The target is uracil phosphoribosyltransferase from Burkholderia pseudomallei: MKQDSRFPNLFILDHPLIQHKLTHMRDKDTSTRTFRELLREITLLMGYEITRNLPITTKRVETPLVEIDAPVIAGKKLAIVPVLRAGVGMSDGLLELIPSARVGHIGVYRADDHRPVEYLVRLPDLEDRIFILCDPMVATGYSAAHAIDVLKRRGVPGERLMFLALVAAPEGVQVFQDAHPDVKLYVASLDSHLDDHAYIVPGLGDAGDRLFGTKN

The starting binder is a 121-residue nanobody: DVQLVESGGGLVQAGGSLRLSCAASGFTGSVIAMYWGRQAPGKGREWVSGIIWVIDDIAYASSVKGRFTISRDNAKNTLYLQMNNLKPEDTALYYCARVEPGPNGDDRAYWGQGTQVTVSS

Predicted starting complex, target first:
């Protein structure tokens, strides 16, 4: 993983396979079906990298030859919390990796007065779970930061929270870091900037539209 | 132009029932969710119940769960709220909202003007 000195809580997953798949997702001619498949695959690879520090314990197992103490994941299960709409496309890849994970959902929009309005908050029992919130894009950063607020208000500390995206703009990463310096943000790419319409440049277009085959 | 029109409100005795309707017209975008909210006099807006298309799910506020049922008729482009066992504290202006995708996940919402529900003791 590599970091940017401007953003201490940002981690860039620079693995060649992740970068290769991202490039194909950026391609404007990539079909909806192929985009969806790539999103699942890249998210599985990124999920593998971000779970490196999961706690380990041992379990007594009997192989066909001998009985041994072998490593297993210790402690409480993970939860995956996609931000609606596009984040749903990332949950399949994470669930392929961690089938026992619980799935929540957060839906939010900003009202005309810029106040966040939560039109869905569905979370599993919080317990001592580690939460992976996800959205393919962190553009302005407000929805990502607010999604973290939802969990923190319910008592989940920042060290049990992480946010996973494909592409982010520096403007949005700054918003996220200012709000939540204690929460790790993982991306496949830190892109150049937001354009005048809040699109990430070079970006990949609107991830929701590409994933679901819609136009805005 | 896009429009959400609520109907079915009125005066009802405690313990009674009402069915609200929200007719949607003119929308060409994809729907993420539609929901009912309410605003009692002198109070802030309260989310009541919603249908979330993208995950095919229905949710209720704890204050109405078991008493209210949300449903839809896609052919009529209409959202419903069946309200049973009504209580005086359910008195409010009830409005529907429709959430559509915006750029980069900046979703947008549309509201109707609402229909008044008054529950007498």
């Amino acid at each position: 993983m590599k970091q940017d000195s401007r953003f201490p809580n940002l981690f860039i997953l620079d693995h060649p396979l992740i970068q290769h798949k991202l490039t194909h997702m950026r391609d404007k001619d990539t079909s909806t079906r192929t985009f969806r498949e790539l999103l699942r695959e890249i998210t599985l690879l990124m999920g593998y990298e971000i779970t490196r520090n999961l706690p380990i314990t041992t379990k007594r197992v009997e192989t066909p030859l001998v009985e041994i103490d072998a490593p297993v994941i210790a402690g409480k299960k993970l939860a995956i919390v996609p931000v609606l709409r596009a984040g749903v496309g990332m949950s399949d890849g994470l669930l392929e990796l961690i089938p026992s994970a619980r799935v929540g959902h957060i839906g939010v929009y900003r009202a005309d007065d810029h106040r966040p309005v939560e039109y869905l908050v569905r979370l599993p029992d919080l317990e001592d779970r580690i939460f992976i919130l996800c959205d393919p894009m962190v553009a302005t950063g407000y929805s990502a930061a607010h999604a973290i607020d939802v969990l923190k208000r319910r008592g989940v500390p920042g060290e049990r929270l992480m946010f996973l995206a494909l592409v982010a703009a520096p403007e949005g990463v700054q918003v996220f870091q200012d709000a939540h310096p204690d929460v790790k943000l993982y991306v496949a790419s830190l892109d150049s900037h937001l354009d005048d319409h809040a699109y990430i440049v070079p970006g990949l277009g609107d991830a929701g539209d590409r994933l679901f085959g819609t136009k805005n | 132009d896009v429009q959400l029109v609520e109907s079915g409100g009125g005066l009802v005795q405690a313990g009674g029932s009402l069915r609200l309707s929200c007719a949607a017209s003119g929308f060409t975008g994809s729907v993420i969710a539609m929901y009912w909210g309410r605003q009692a006099p002198g109070k802030g807006r309260e989310w009541v119940s919603g249908i979330i298309w993208v995950i095919d799910d229905i949710a209720y506020a704890s204050s109405v769960k078991g008493r209210f049922t949300i449903s839809r008729d896609n052919a009529k482009n209409t959202l419903y709220l069946q309200m049973n066992n009504l209580k005086p504290e359910d008195t409010a202006l009830y409005y529907c909202a429709r959430v559509e995708p915006g750029p980069n996940g900046d979703d947008r919402a549309y509201w109707g003007q609402g229909t008044q529900v008054t529950v007498s003791s």

The site includes target strands bearing Tyr109, Tyr119 and Arg122, helical Arg85, and a patch around Ala139 and Tyr199. All three binding loops (CDR1 to CDR3) reach it. Numbering is sequential along each chain and follows no antibody scheme. Structures and outcomes alike are model predictions, and experiments might disagree.

## Mutant 1

Two CDR3 substitutions come first: asparagine 104 to isoleucine and alanine 109 to leucine. Binder Asn104 hydrogen-bonds to target Ala198 and Asp206, while Ala109 rests against target Tyr109. This mutant is predicted to bind much less strongly than the start. No reliable bound structure emerges, so the cause is unclear.

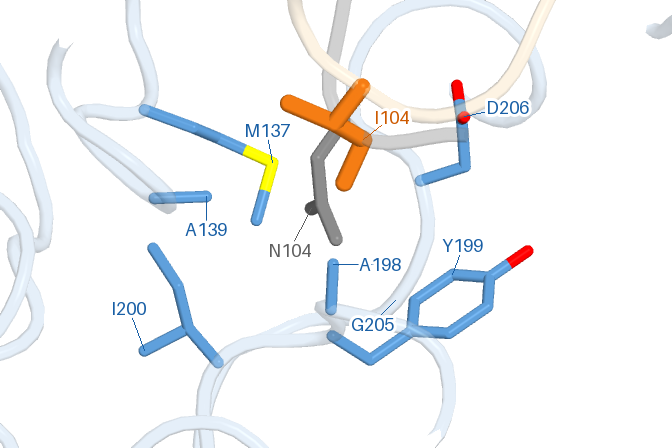
Asparagine 104 to isoleucine appears beside target Ala198 and Asp206, with the old side chain gray, the new orange and target residues blue. The close-ups each come from a single predicted structure, whose polar contacts are dashed; a bond that most other predictions lack is treated as absent in the text.

## Mutant 2

Aspartate 57 to glutamate, in CDR2, accompanies asparagine 104 to glycine. Asp57 forms a salt bridge with target Arg122, and Asn104 lies against target Met137, Ala139 and Tyr199. The modelled mutant performs slightly better than the start, and both substitutions are kept. Glu57 preserves the bridge, Gly104 makes little contact, and binder Asp106 gains a hydrogen bond to target Thr140. Glycine may let the loop settle, though its effect is not isolated.

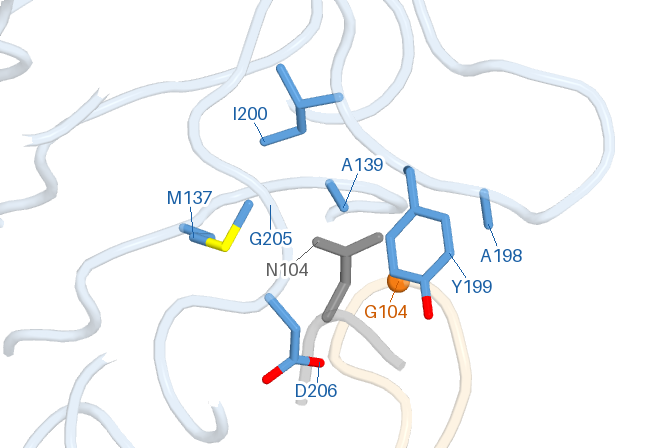
Asparagine 104 to glycine appears beside target Met137, Ala139 and Tyr199.

## Mutant 3

Aspartate 107 to leucine joins alanine 109 to tryptophan. Both original residues touch target Tyr109, and Asp107 shares a backbone hydrogen bond with target Arg110. Placed in the best design so far, the pair shifts predicted binding sharply downward. The complex is uncertain, but lost polarity or added bulk could be responsible.

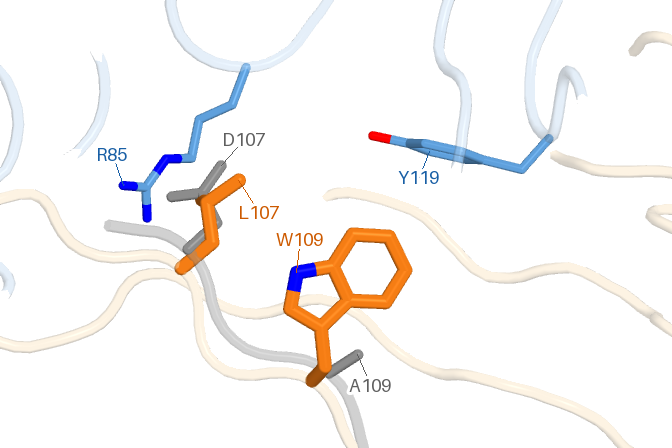
Aspartate 107 to leucine and alanine 109 to tryptophan appear near target Arg85 and Tyr119, with the old binder superimposed.

## Mutant 4

Proline 103 to asparagine and arginine 108 to glycine replace peripheral CDR3 residues, the first grazing target His197 and Ala198, the second target Tyr109. Modelling suggests essentially unchanged binding, and neither is kept. Asn103 hydrogen-bonds to target His197 and Tyr199, perhaps merely replacing bonds to water.

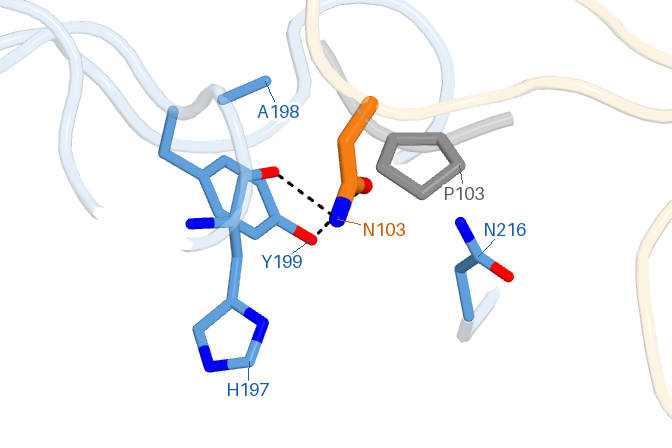
Proline 103 to asparagine appears beside target His197 and Tyr199.

## Mutant 5

Glycine 104 to leucine accompanies aspartate 106 to histidine. Gly104 makes only glancing contacts, whereas Asp106 touches target Arg110 and hydrogen-bonds to target Thr140. The predicted change in binding is a decrease. Leu104 reaches target His197 through Tyr199, but His106 retains only target Arg110. The added packing may not repay the loss of flexibility and negative charge.

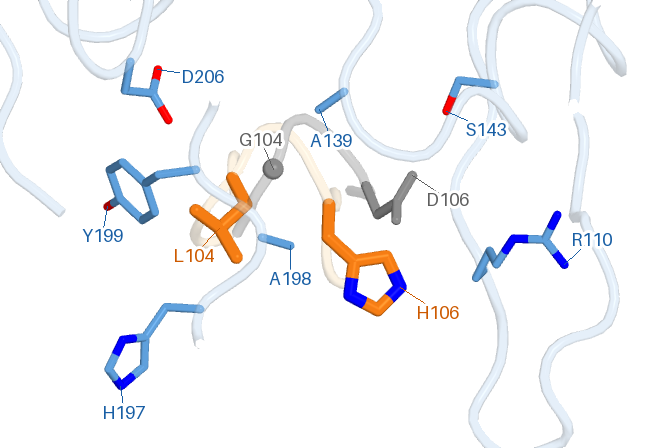
Glycine 104 to leucine and aspartate 106 to histidine appear with target Arg110 and Tyr199.

## Mutant 6

Glycine 105 to histidine joins aspartate 107 to glutamate. Gly105 brushes target Ser143, and Asp107 contacts target Tyr109 and Arg110. Computed binding is about the same, and neither is adopted. His105 hydrogen-bonds to target Asp135, and Glu107 to target Arg85 and Tyr119. Losses elsewhere, including binder Asp106's bond to target Thr140, may offset these gains.

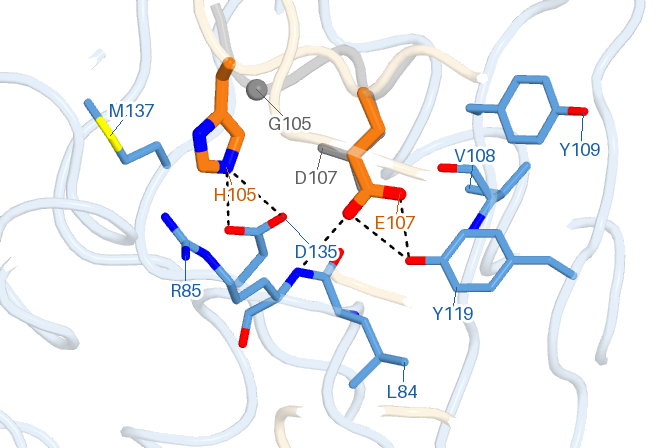
Glycine 105 to histidine and aspartate 107 to glutamate appear with target Arg85, Tyr119 and Asp135.

## Mutant 7

Serine 30 to arginine, in CDR1, accompanies arginine 108 to tyrosine. Ser30 touches target Thr214, while Arg108 skims target Tyr109. This mutant is expected to bind about as strongly as the best design so far, which stands. Arg30 forms a salt bridge with target Asp209 but approaches target Arg85, so attraction and repulsion may cancel. Tyr108 makes little contact.

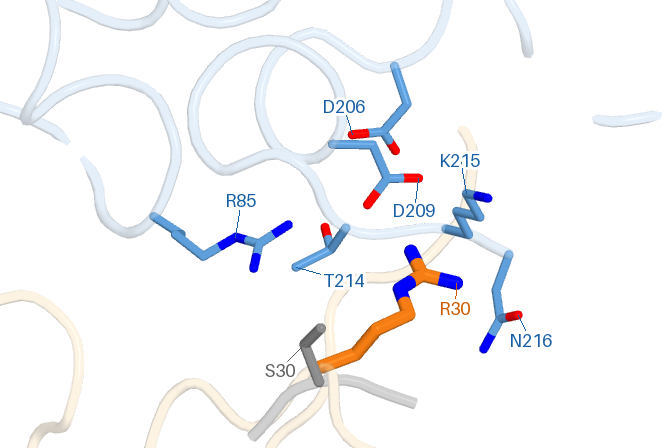
Serine 30 to arginine appears beside target Arg85 and Asp209.

## Mutant 8

Serine 30 to histidine and glutamate 57 to tyrosine alter the partners of target Thr214 and Arg122, respectively. The modelled mutant performs on par with the best design so far and is set aside. His30 hydrogen-bonds to the backbone of target Lys215. Tyr57 lies against target Leu120 and Arg122, possibly compensating for the lost salt bridge.

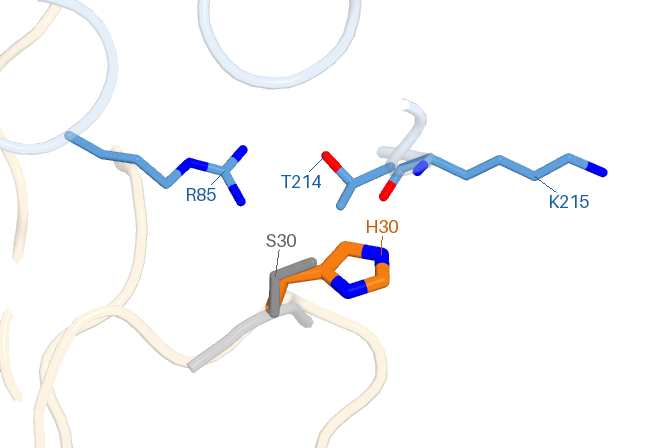
Serine 30 to histidine appears beside target Thr214 and Lys215.

## Mutant 9

Arginine 108 to tyrosine now comes alone, replacing a residue that hardly reaches target Tyr109. It leaves predicted binding about where it was and is not kept. Tyr108 hydrogen-bonds to target Asp112 while binder Asp106 releases target Thr140, plausibly an even trade.

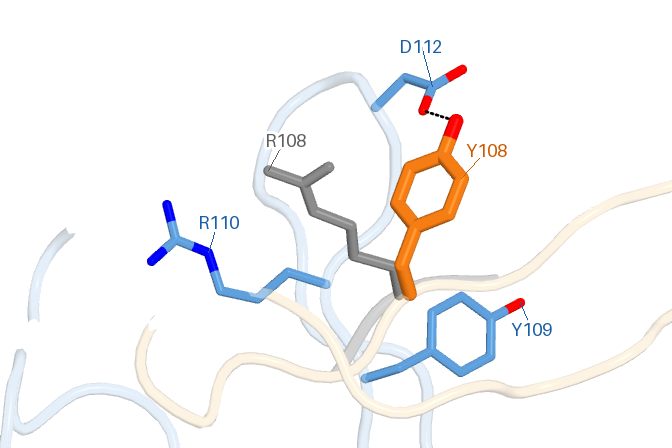
Arginine 108 to tyrosine appears beside target Tyr109 and Asp112.

## Mutant 10

Valine 99 to phenylalanine joins proline 101 to tyrosine in CDR3. Val99 sits against target Tyr109 and Tyr119, and Pro101 grazes target Arg85. Modelling suggests far poorer binding. The binder cannot be placed reliably, perhaps because two aromatic rings exceed the available space.

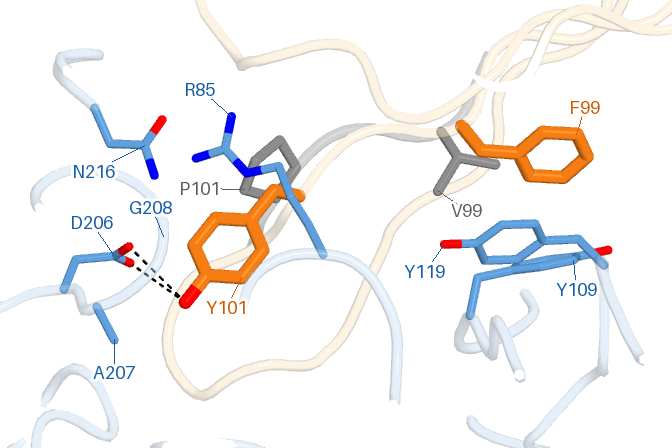
Valine 99 to phenylalanine and proline 101 to tyrosine appear with target Arg85, Tyr109 and Tyr119.

## Mutant 11

Tyrosine 35 to tryptophan changes a CDR1 residue that touches target Tyr109 and Tyr119 and hydrogen-bonds to the former. Predicted binding increases, and the substitution is carried forward. Trp35 contacts both rings without that bond, suggesting that nonpolar packing matters more here than a hydroxyl group.

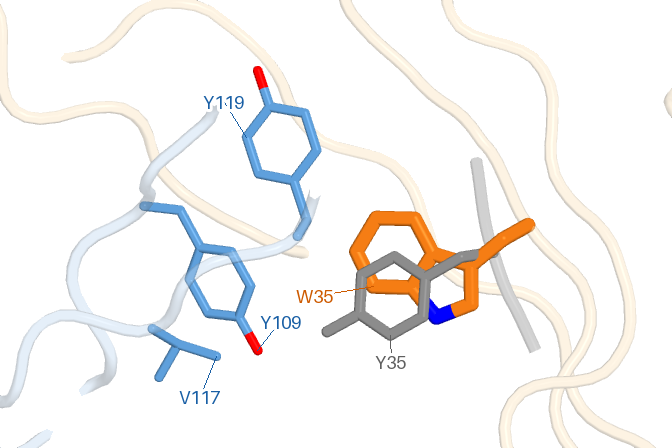
Tyrosine 35 to tryptophan appears beside target Tyr109 and Tyr119.

## Mutant 12

Serine 30 to tryptophan accompanies glycine 104 to glutamine. Ser30 now hydrogen-bonds to target Thr214, and the Gly104 backbone to target Thr140. Computed binding is weaker. Trp30 meets target Arg85, Phe212 and Thr214, while Gln104 exchanges target Thr140 for bonds to Ile200, Gly205 and Asp206. The extra contacts may cost the loop its preferred shape, although either substitution could be responsible.

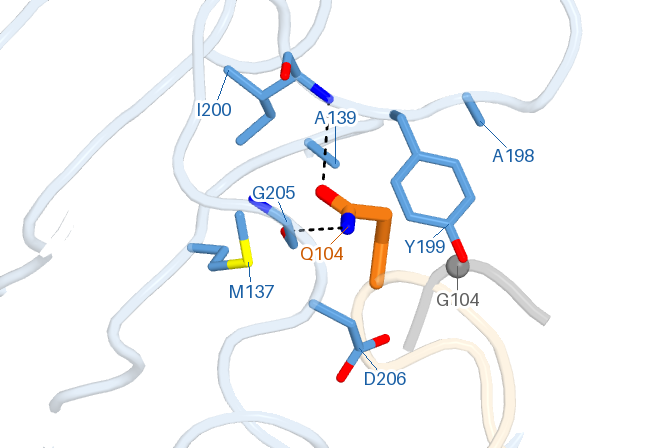
Glycine 104 to glutamine appears near target Ile200 and Asp206, with the old binder superimposed.

## Mutant 13

Glycine 104 to proline alone alters the backbone that bonds to target Thr140. This mutant is expected to bind much less strongly. Pro104 touches target Tyr199, and the bonds to Thr140 disappear. Proline lacks an amide hydrogen and restricts backbone angles, either of which could explain the loss.

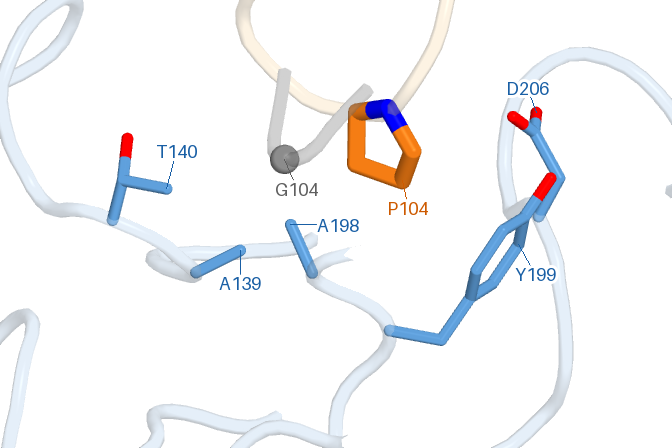
Glycine 104 to proline appears beside target Thr140 and Tyr199.

## Mutant 14

Glutamate 57 to proline joins aspartate 107 to leucine. Glu57 pairs with target Arg122, and Asp107 contacts target Tyr109 and Arg110. The modelled mutant performs far worse than the best design so far and yields no dependable complex. Both mutants containing Leu107 fare badly, which casts suspicion on it without isolating it.

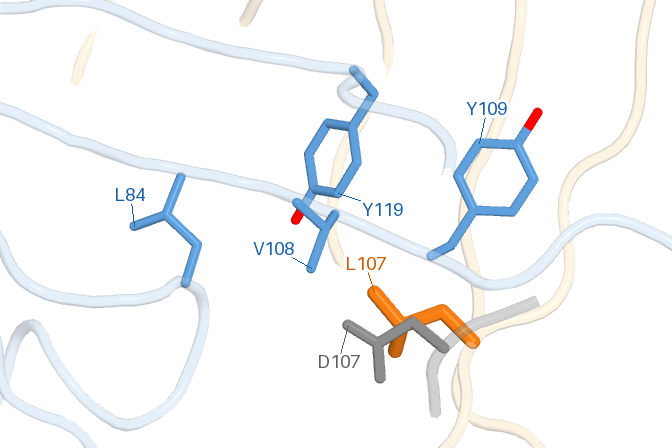
Aspartate 107 to leucine appears beside target Tyr109 and Tyr119.

## Mutant 15

Arginine 108 to tyrosine returns, now alongside binder Trp35, where Arg108 lightly touches target Tyr109 and Arg110. The substitution shifts predicted binding unfavorably. Tyr108 leans on target Arg110, and binder Asp106 loses target Thr140. That loss also occurs in mutant 9, so it does not explain the differing outcomes.

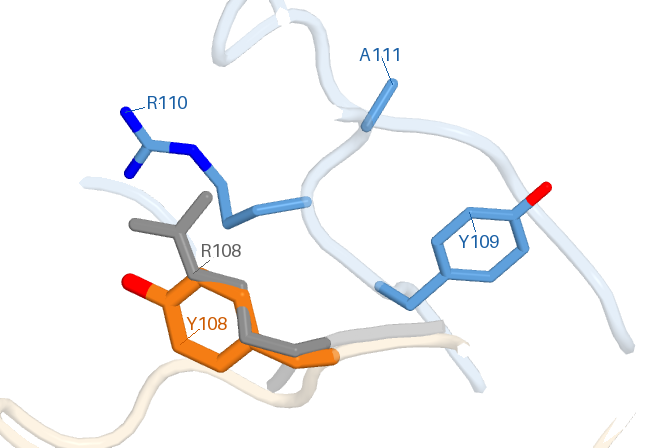
Arginine 108 to tyrosine appears beside target Tyr109 and Arg110.

## Mutant 16

Aspartate 106 to glycine accompanies arginine 108 to tyrosine. Asp106 forms a salt bridge with target Arg110 and a hydrogen bond with target Thr140, while Arg108 makes little contact. Modelling suggests far poorer binding. Tyr108 again meets target Arg110, but Gly106 loses both bonds, and binder Gly104 also leaves target Thr140. Comparison with mutant 15 suggests that the aspartate helps anchor the loop.

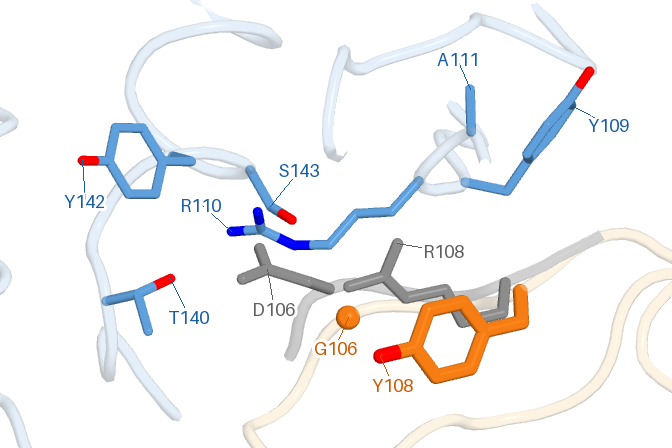
Aspartate 106 to glycine and arginine 108 to tyrosine appear with target Arg110 and Thr140.

## Mutant 17

Isoleucine 52 to serine, in CDR2, joins glycine 104 to valine. Ile52 rests against target Tyr119 and Leu120, and Gly104 bonds to target Thr140. The predicted change in binding is a large decrease. With no trustworthy structure, lost hydrophobic packing and a stiffer loop both remain possible causes.

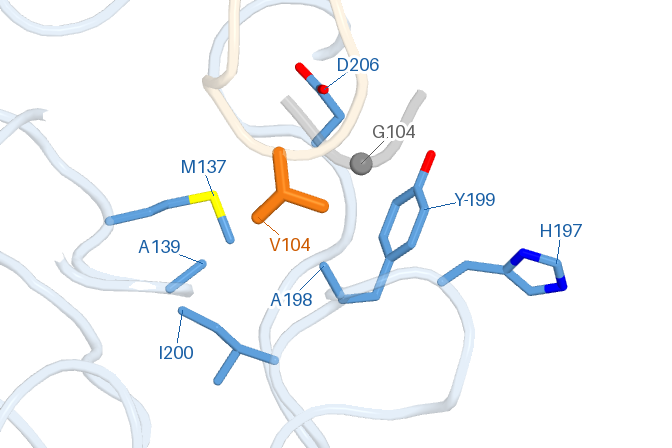
Glycine 104 to valine appears near target Ala139 and Tyr199, with the old binder superimposed.

## Mutant 18

Proline 103 to tryptophan enlarges a residue that skims target His197 and Ala198. Computed binding is weaker. Trp103 contacts target His197 and Tyr199, but binder Gly104 loses its bonds to target Thr140, suggesting that the large ring displaces the loop.

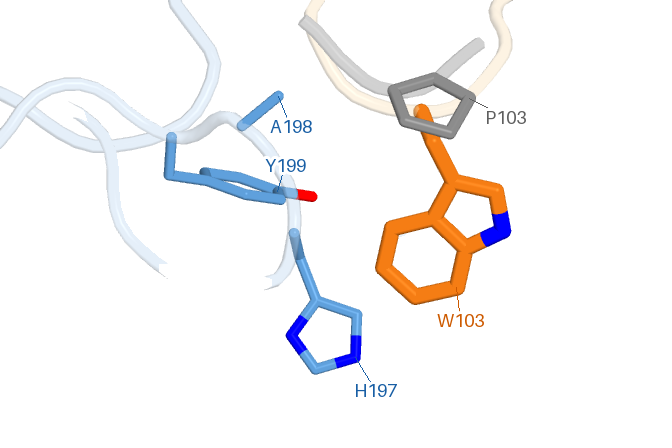
Proline 103 to tryptophan appears beside target His197 and Tyr199.

## Mutant 19

Alanine 33 to valine accompanies tryptophan 35 to leucine in CDR1. Both original residues touch target Tyr119, and Trp35 also meets target Tyr109. This mutant is predicted to bind more strongly, and both substitutions are kept. Val33 adds contact with target Arg85, and Leu35 retains both tyrosines. The binder shifts, bringing its Ile32 against target Phe212 and its framework Trp47 against target Val117 and Tyr119. Redistributed bulk may improve the fit, though neither substitution can be credited alone.

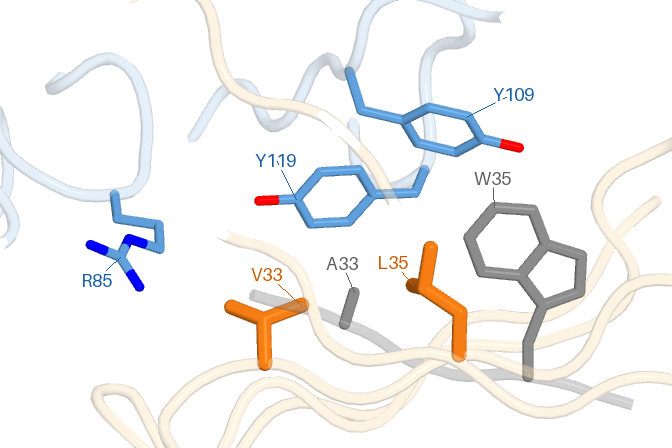
Alanine 33 to valine and tryptophan 35 to leucine appear with target Arg85, Tyr109 and Tyr119.

## What the predictions favor

The best design overall is mutant 19: DVQLVESGGGLVQAGGSLRLSCAASGFTGSVIVMLWGRQAPGKGREWVSGIIWVIDEIAYASSVKGRFTISRDNAKNTLYLQMNNLKPEDTALYYCARVEPGPGGDDRAYWGQGTQVTVSS

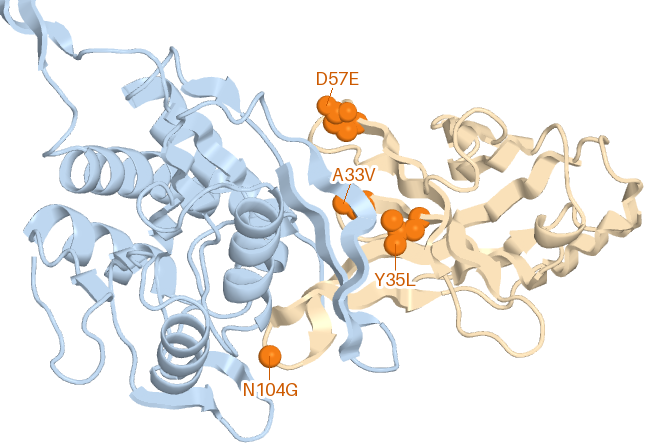
The final complex shows the target in pale blue and the binder in pale orange, with side chains that differ from the start as orange spheres.

This design carries Val33, Leu35, Glu57 and Gly104, and is predicted to bind far better than the start, with a confidently modelled interface.

The predictions favor nonpolar packing around target Tyr109 and Tyr119, supplied by binder Val33, Leu35, Trp47 and Ile52. Position 35 needs no hydroxyl and, alongside Val33, no aromatic ring. Acidic binder residues complement the target's arginines: Glu100 pairs with Arg85, Asp106 with Arg110, and Glu57 with Arg122, although a mutant with Tyr57 holds level.

In CDR3, the predictions favor glycine at 104, aspartate at 106 and an acidic residue at 107. They disfavor binder Pro104, Trp103 and, alongside Trp35, Tyr108. Paired substitutions also caution, less conclusively, against enlarging binder positions 99, 101 and 109, placing leucine at 107, or placing serine at 52. Extra peripheral hydrogen bonds bring no clear predicted gain, whereas repacking against the two target tyrosines does.